# Designing a minibinder for PHD finger protein 20-like protein 1

The target is isoform 5 of PHD finger protein 20-like protein 1, possibly just one domain of it.

Target sequence: MSKKPPNRPGITFEIGARLEALDYLQKWYPSRIEKIDYEEGKMLVHFERWSHRYDEWIYWDSNRLRPLERPALRKEGLKDEEELFLFE

Starting binder: GLSAEDRAEALDLIAFIRRKLAYMRSLLAQARKVSKKSARFKRLMRRMKAISKIVQVAMDRIEELLGGEPFPEYEEVKVMVAKLKHRVDDLLAQ

Predicted structure:
């Protein structure tokens, strides 16, 4: 049966969506979903810092995926505004 | 020139390689204490081989960041990798 993406807070399972992913070297990087295989329940994940030759297929329920770390930086309202300014 | 971000990433990958080499040296020391025909020797060799592949990927990423720029910390690590590979090859040839 085809699989449905899980409901994971802070992660959008769509092509082009961003997240953090743990790569082959067990290092976390900001990443982007390039493809989704709904039959196997996995995604081709692109590590944004690296060339596409390092893209990896990762199951969407894997603990190798986590939300981008912005939520922790937003705990004290004023930091959210400073963070957004720095990103622009 | 090398951006501060790329320099920091290169140094982080170099530290990663140093940790993997330290682990490989420990595995090599263990491998010298057992029979080359034993199952444990074979497991140690497979583990060192797997770590060598991981180290090579990290080195490829460092070289991609450096783009040919001189980087003394990386040159040191390259020597360390080559020396350890030679020691592993020597053990296998004996």
């Amino acid at each position: 049966m085809s699989k449905k993406p899980p409901n994971r807070p802070g992660i959008t399972f769509e092509i082009g969506a961003r997240l953090e992913a743990l790569d082959y070297l067990q290092k976390w990087y900001p990443s982007r979903i390039e493809k989704i295989d709904y039959e196997e329940g996995k995604m081709l994940v692109h590590f944004e810092r690296w060339s596409h030759r390092y893209d990896e297929w990762i199951y969407w329920d894997s603990n190798r995926l986590r939300p981008l770390e912005r939520p922790a930086l937003r705990k004290e309202g004023l930091k959210d505004e400073e963070e957004l300014f720095l990103f622009e | 020139g090398l951006s501060a971000e790329d320099r920091a990433e290169a140094l982080d990958l170099i530290a990663f390689i140093r940790r993997k080499l330290a682990y490989m040296r420990s595995l090599l020391a263990q491998a010298r204490k057992v029979s080359k025909k034993s199952a444990r020797f074979k497991r140690l060799m497979r583990r060192m081989k797997a770590i060598s592949k991981i180290v090579q990927v990290a080195m490829d990423r460092i070289e991609e960041l450096l783009g040919g720029e001189p980087f003394p910390e990386y040159e040191e690590v390259k020597v360390m990798v080559a020396k350890l590979k030679h020691r592993v090859d020597d053990l296998l040839a004996q």

Every structure and outcome here is computed, and none comes from a binding experiment.

## Step 1: D12S/V57I

Problem: The starting binder has no reliable pose on the target, so neither Asp12 in helix 1 nor Val57 in helix 2 has a known partner. What does D12S/V57I do?

Solution: Predicted affinity decreases. Removing a charge and adding a methyl group still gives no dependable pose, so there are no contacts to explain the drop. The starting design remains the running best.

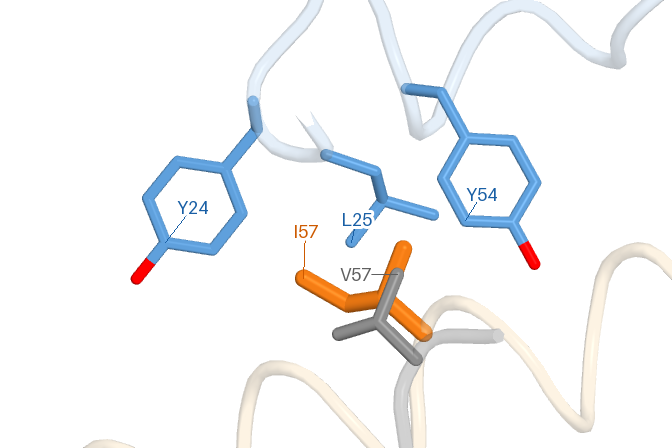
Binder substitution V57I near target Tyr24, Leu25 and Tyr54, with the old side chain gray, the new one orange and the target's residues blue. Throughout, dashed lines are the polar contacts of just the one model drawn; the description keeps to bonds found in a majority of the models.

## Step 2: E5S/A10I/F16Y

Problem: Binder Glu5, Ala10 and Phe16, all in helix 1, also lack assignable contacts. How does E5S/A10I/F16Y fare?

Solution: The variant's predicted affinity is lower than the starting design's. Its placement stays uncertain, leaving the cause unclear, and the substitutions are dropped.

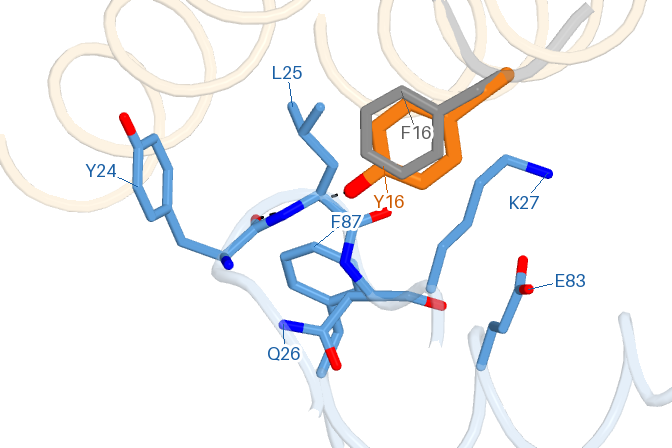
Overlay of binder F16Y with target Tyr24, Leu25, Gln26, Lys27, Glu83 and Phe87.

## Step 3: I54M/E64D

Problem: In helix 2, binder Ile54 and Glu64 have no established partners. What comes of I54M/E64D, which unbranches one side chain and shortens the other?

Solution: Predicted affinity increases greatly, and a well-defined pose appears. Binder Met54 rests against target Tyr24 and Leu25, while binder Asp64 forms a salt bridge with target Arg53 and a hydrogen bond to target Tyr54.

Flexible methionine may mold itself to that hydrophobic patch, and the shorter acid may hold its charge at a suitable distance. The substitutions arrive together, so neither can claim the gain alone. Both enter the new running best.

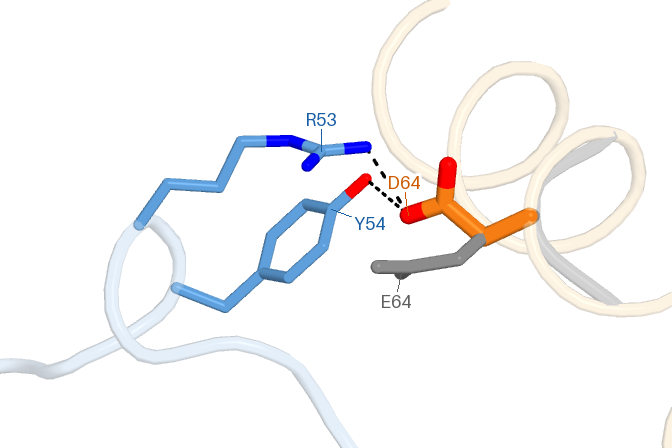
Overlay of binder E64D with target Arg53 and Tyr54.

## Step 4: R19H/R61E/D64E

Problem: Binder Arg19 makes no lasting target contact. Binder Arg61 pairs with target Asp23 and lies against Leu25, Trp50 and Tyr54, while binder Asp64 engages target Arg53 and Tyr54. What is the effect of R19H/R61E/D64E?

Solution: A large decrease in predicted affinity follows, and the pose becomes unreliable. Binder Glu61 would face target Asp23 with a like charge, making repulsion a plausible cause, though the longer acid at 64 or the histidine could contribute. The step 3 design stays.

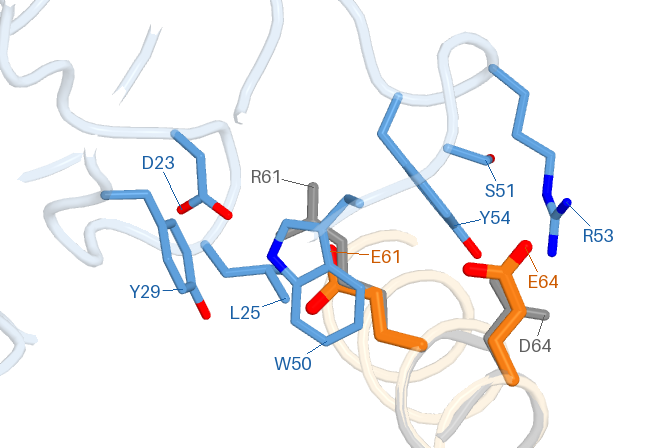
Overlay of binder R61E and D64E with target Asp23, Leu25, Tyr29, Trp50, Arg53 and Tyr54.

## Step 5: D12M/D64N

Problem: Binder Asp12 forms a salt bridge with target Lys27, as binder Asp64 does with target Arg53. What happens when D12M/D64N makes both positions neutral?

Solution: Predicted affinity decreases sharply, with no trustworthy pose left. Neither methionine nor asparagine can form a salt bridge, so each helix probably loses an electrostatic anchor. Both aspartates are kept.

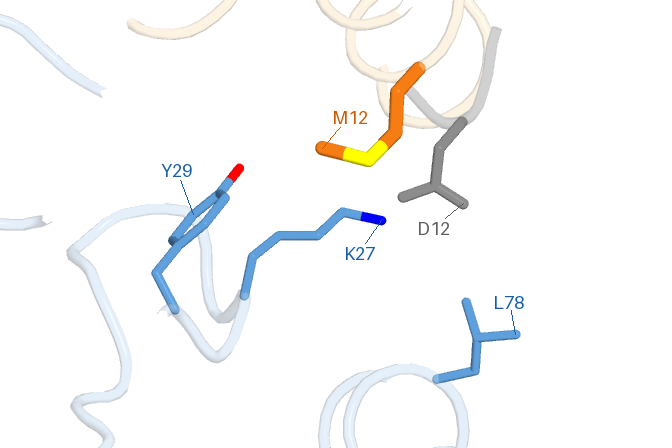
Binder D12M beside target Lys27, Tyr29 and Leu78.

## Step 6: F16L/K20R/R61K

Problem: Binder Phe16 touches target Leu25, and binder Lys20 has no consistent partner. Binder Arg61 bridges to target Asp23 while contacting Leu25, Trp50 and Tyr54. How do the charge-preserving substitutions F16L/K20R/R61K turn out?

Solution: They bring a large increase in predicted affinity. Binder Leu16 leans on target Lys27, as does the unchanged binder Leu13, and binder Arg20 grazes target Leu25 and Gln26. Binder Lys61 keeps the bridge to target Asp23 and the contacts with Trp50 and Tyr54, but leaves Leu25.

The smaller side chains at 16 and 61 may let helix 1 settle against the hydrocarbon stem of target Lys27, although no single substitution is isolated. All three join I54M/E64D in the running best.

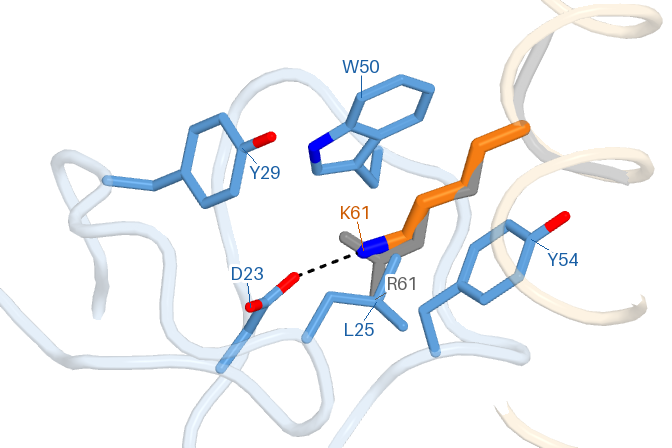
Binder R61K among target Asp23, Leu25, Tyr29, Trp50 and Tyr54.

## Step 7: E9W/A58L

Problem: Binder Glu9 forms a salt bridge with target Lys27, hydrogen-bonds to Tyr29, and nestles against Tyr29, Arg49 and Trp50. Binder Ala58 only brushes target Leu25. What does the added bulk of E9W/A58L do?

Solution: Predicted affinity decreases steeply, and the binder can no longer be placed reliably. Tryptophan cannot replace the acid's charge pairing, and leucine may crowd target Leu25. The running best is unchanged.

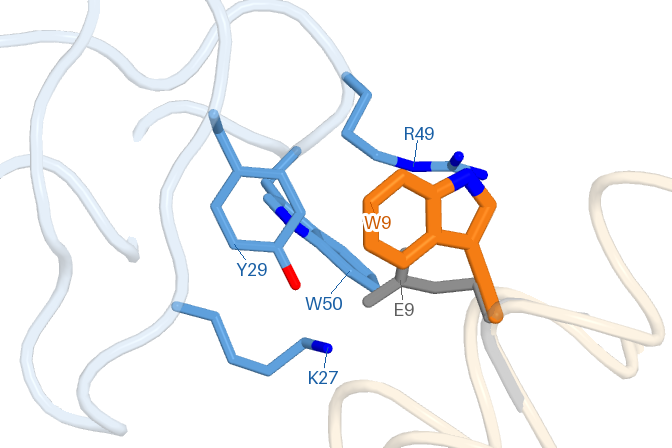
Overlay of binder E9W with target Lys27, Tyr29, Arg49 and Trp50.

## Step 8: L13F/R20T

Problem: Binder Leu13 sits against target Lys27 and Trp50, while binder Arg20 lightly touches target Leu25 and Gln26. What follows from L13F/R20T?

Solution: The result is a large decrease in predicted affinity. Binder Phe13 keeps the leucine's partners and adds target Leu25, while binder Thr20 has no stable contact. Binder Glu9 gains a salt bridge with target Arg49 but stops packing against Tyr29, Arg49 and Trp50. In helix 2, Asp60 gains a backbone hydrogen bond with target Tyr54, and binder Asp64 presses on that tyrosine.

The larger ring may shift the binder out of a closer fit, though losing Arg20 could also matter. New contacts need not mean a better interface, and the variant is set aside.

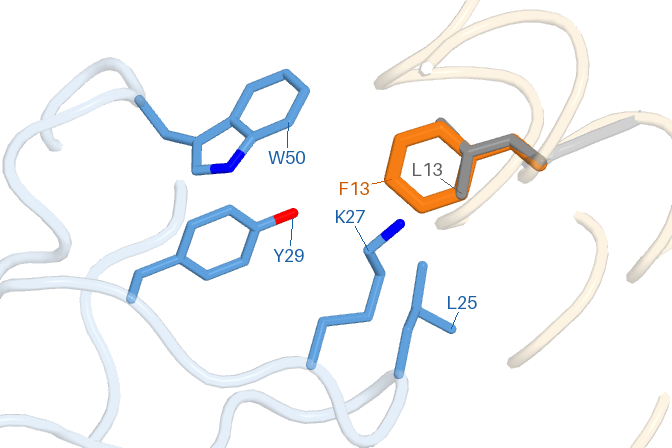
Overlay of binder L13F with target Leu25, Lys27, Tyr29 and Trp50.

## Step 9: A50G/D64A/L65Y

Problem: Along helix 2, Ala50 skims target Tyr24, binder Asp64 bonds with target Arg53 and Tyr54, and binder Leu65 rests on target Trp50. How does A50G/D64A/L65Y compare?

Solution: Predicted affinity decreases heavily, and no clear pose emerges. Alanine lacks the aspartate's polar interactions, glycine tends to loosen helices, and tyrosine may be too large beside target Trp50. Any of these could be responsible, and none is kept.

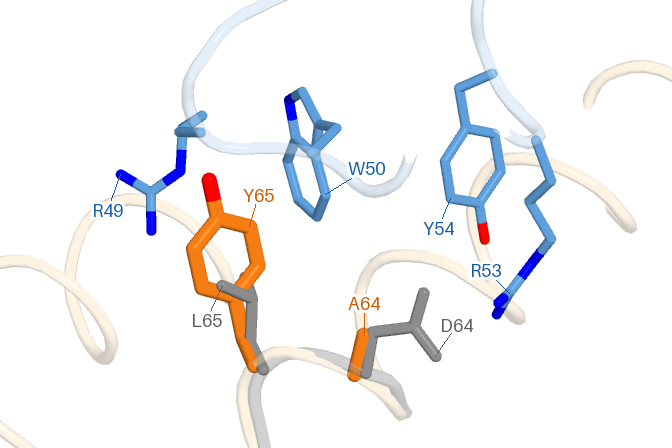
Overlay of binder L65Y and D64A with target Arg49, Trp50, Arg53 and Tyr54.

## Step 10: L13F/L16E/K53G

Problem: Binder Leu13 and Leu16 both contact target Lys27, with Leu13 also reaching Trp50. Binder Lys53 lies on target Tyr24. What does L13F/L16E/K53G change?

Solution: Predicted affinity is much lower, and the pose is uncertain. An acid near target Lys27 might look attractive, but it probably sacrifices leucine's nonpolar fit, while glycine leaves no side chain to meet target Tyr24. Binder Phe13 allowed a pose in step 8, so it seems insufficient to explain this one's disappearance. The step 6 design stands.

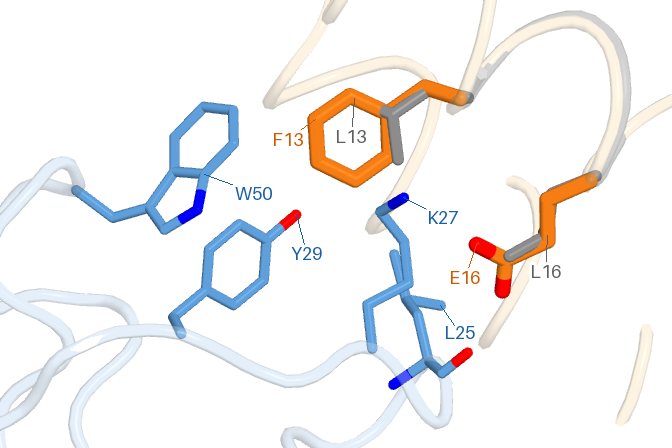
Overlay of binder L13F and L16E with target Leu25, Lys27, Tyr29 and Trp50.

## Step 11: L16V/M54F/A58I

Problem: Binder Leu16 meets target Lys27, binder Met54 covers target Tyr24 and Leu25, and binder Ala58 just reaches target Leu25. What happens with the all-hydrophobic L16V/M54F/A58I?

Solution: Predicted affinity decreases greatly, leaving no convincing pose. Shape presumably matters as well as hydrophobicity: valine has less reach, while phenylalanine and isoleucine may overfill the space around target Leu25. The running best holds.

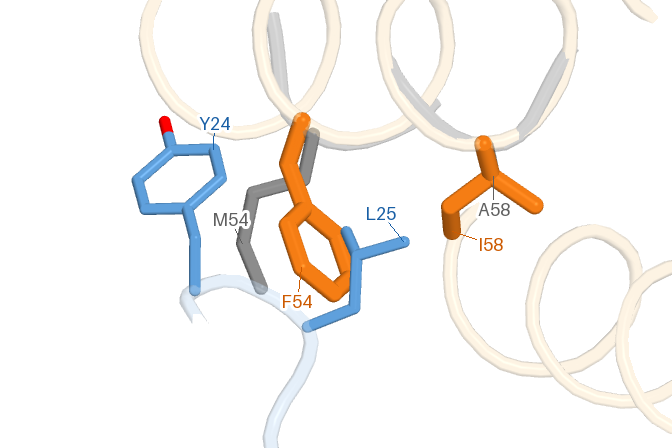
Overlay of binder M54F and A58I with target Tyr24 and Leu25.

## Step 12: D12S/R20S/D64N

Problem: Binder Asp12 pairs with target Lys27, binder Arg20 grazes target Leu25 and Gln26, and binder Asp64 engages target Arg53 and Tyr54. How does the polar but uncharged set D12S/R20S/D64N perform?

Solution: Again, predicted affinity decreases sharply. Binder Ser12 hydrogen-bonds to target Lys27, binder Ser20 has no lasting partner, and binder Asn64 makes only faint contact with target Arg53 and Tyr54. Target Arg49 gains packing and a backbone hydrogen bond with binder Glu5, plus a salt bridge with binder Glu9.

Those gains apparently cannot repay the lost charge pairs, echoing step 5. The substitutions are discarded.

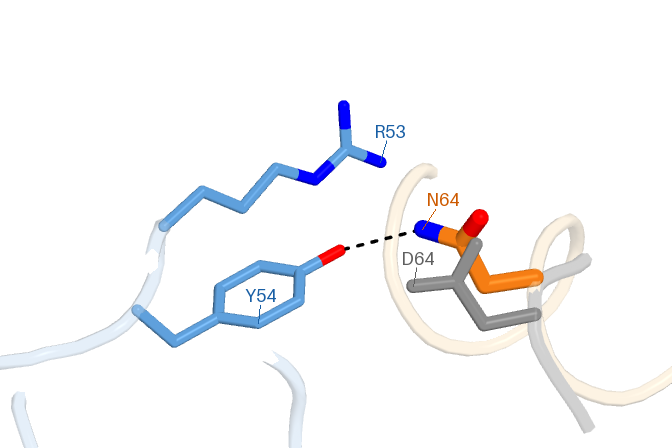
Binder D64N next to target Arg53 and Tyr54.

## Step 13: E9K/L13V/M54Q

Problem: Binder Glu9 engages target Lys27, Tyr29, Arg49 and Trp50. Binder Leu13 touches target Lys27 and Trp50, and binder Met54 touches target Tyr24 and Leu25. What is the outcome of E9K/L13V/M54Q?

Solution: The decrease in predicted affinity is large, and the pose is no longer dependable. Binder Lys9 is probably repelled by target Lys27 and Arg49, while shorter valine and polar glutamine may weaken the nonpolar contacts. Nothing carries forward.

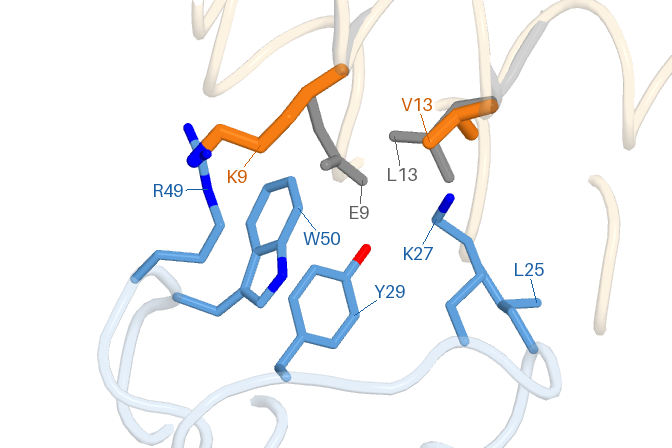
Overlay of binder E9K and L13V with target Leu25, Lys27, Tyr29, Arg49 and Trp50.

## Step 14: M54I/Q56K/K61R

Problem: Binder Met54 lies on target Tyr24 and Leu25, binder Gln56 has no regular partner, and binder Lys61 meets target Asp23, Trp50 and Tyr54. What does M54I/Q56K/K61R do by restoring two starting residues and adding a lysine?

Solution: Predicted affinity decreases by a wide margin. Binder Ile54 scarcely reaches target Tyr24 and Leu25, and binder Lys56 finds no steady contact. Binder Arg61 keeps the lysine's interactions and regains target Leu25.

The thinner packing at 54 suggests that methionine's reach matters, though the other substitutions may share the cost. The running best stays.

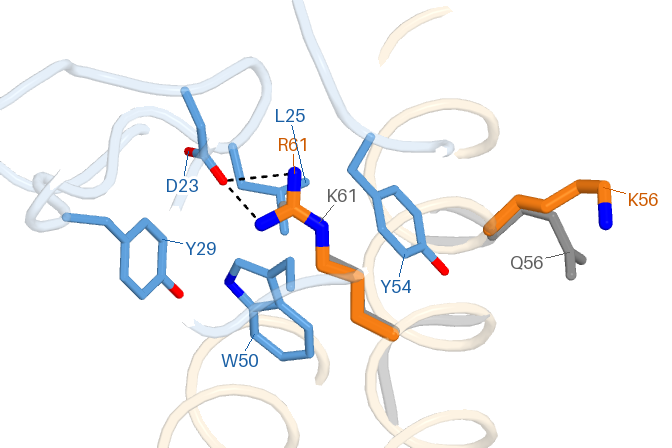
Overlay of binder K61R and Q56K with target Asp23, Leu25, Tyr29, Trp50 and Tyr54.

## Step 15: E9A/L65V

Problem: Binder Glu9 bonds with target Lys27 and Tyr29 and contacts Arg49 and Trp50, while binder Leu65 also touches target Trp50. What comes of trimming both with E9A/L65V?

Solution: Predicted affinity decreases, though less severely than with other variants at position 9. Binder Ala9 merely brushes target Arg49, whereas binder Val65 still rests on target Trp50. Losing the glutamate's network is the likelier cause, with alanine perhaps small enough to avoid clashes. Neither substitution is retained.

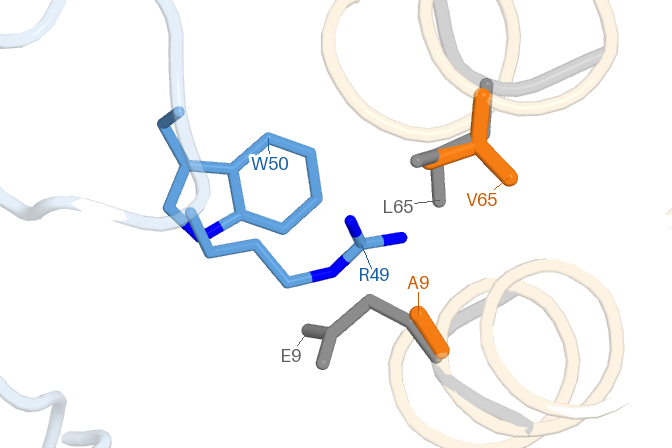
Overlay of binder E9A and L65V with target Arg49 and Trp50.

## Step 16: E9Y/L13I/A50E

Problem: Binder Glu9 sits among target Lys27, Tyr29, Arg49 and Trp50, with binder Leu13 against the same lysine and tryptophan. Binder Ala50 skims target Tyr24. How does E9Y/L13I/A50E fare?

Solution: Predicted affinity decreases steeply, and no reliable pose remains. Tyrosine, like tryptophan in step 7, brings bulk without a negative charge, which may disrupt this site. Isoleucine's branching or the acid at 50 could add to the loss, and the variant is dropped.

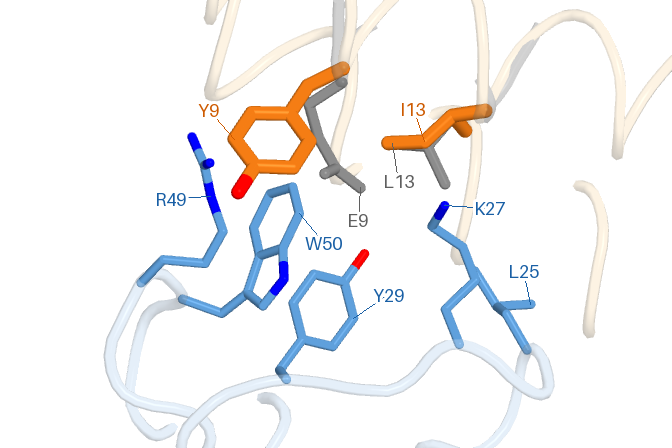
Overlay of binder E9Y and L13I with target Leu25, Lys27, Tyr29, Arg49 and Trp50.

## What this target wants from a binder

The overall best is the step 6 design, carrying F16L/K20R/I54M/R61K/E64D. It has a confidently modelled interface and far higher predicted affinity than the start.

Final binder: GLSAEDRAEALDLIALIRRRLAYMRSLLAQARKVSKKSARFKRLMRRMKAISKMVQVAMDKIEDLLGGEPFPEYEEVKVMVAKLKHRVDDLLAQ

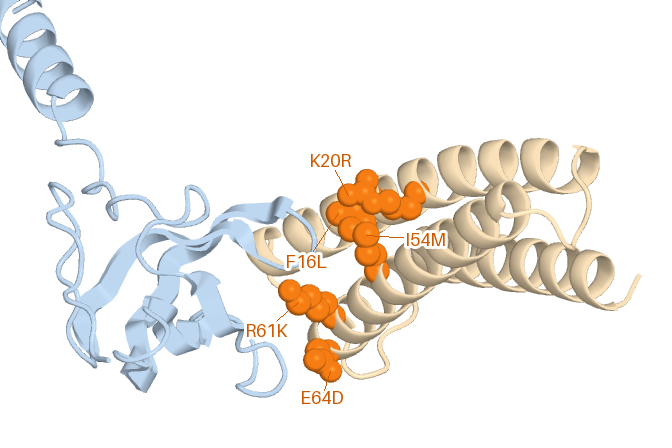
The whole final complex, with the target pale blue, the binder pale orange and side chains that differ from the start as orange spheres.

On helix 1, the predictions favor acids facing the target's basic residues: binder Asp6 with target Arg49, binder Asp12 with target Lys27, and binder Glu9 with target Lys27 and Tyr29. Leucines at binder positions 13 and 16 supply medium-sized nonpolar packing against target Lys27, with Leu13 also meeting Trp50.

On helix 2, they favor flexible Met54 against target Tyr24 and Leu25, flanked by binder Lys53 and Val57. Binder position 61 suits a positive charge, lysine in the best design, opposite target Asp23. Position 64 suits a short acid for target Arg53 and Tyr54, and binder Leu65 offers an aliphatic surface to target Trp50.

The predictions disfavor neutralizing or reversing the interface charges, placing aromatics at binder positions 9, 13, 54 or 65, enlarging Ala58, and putting glycine in helix 2. Every variant combines substitutions, so these preferences are inferences, and the contacts of binder Asp6 are never tested by substitution.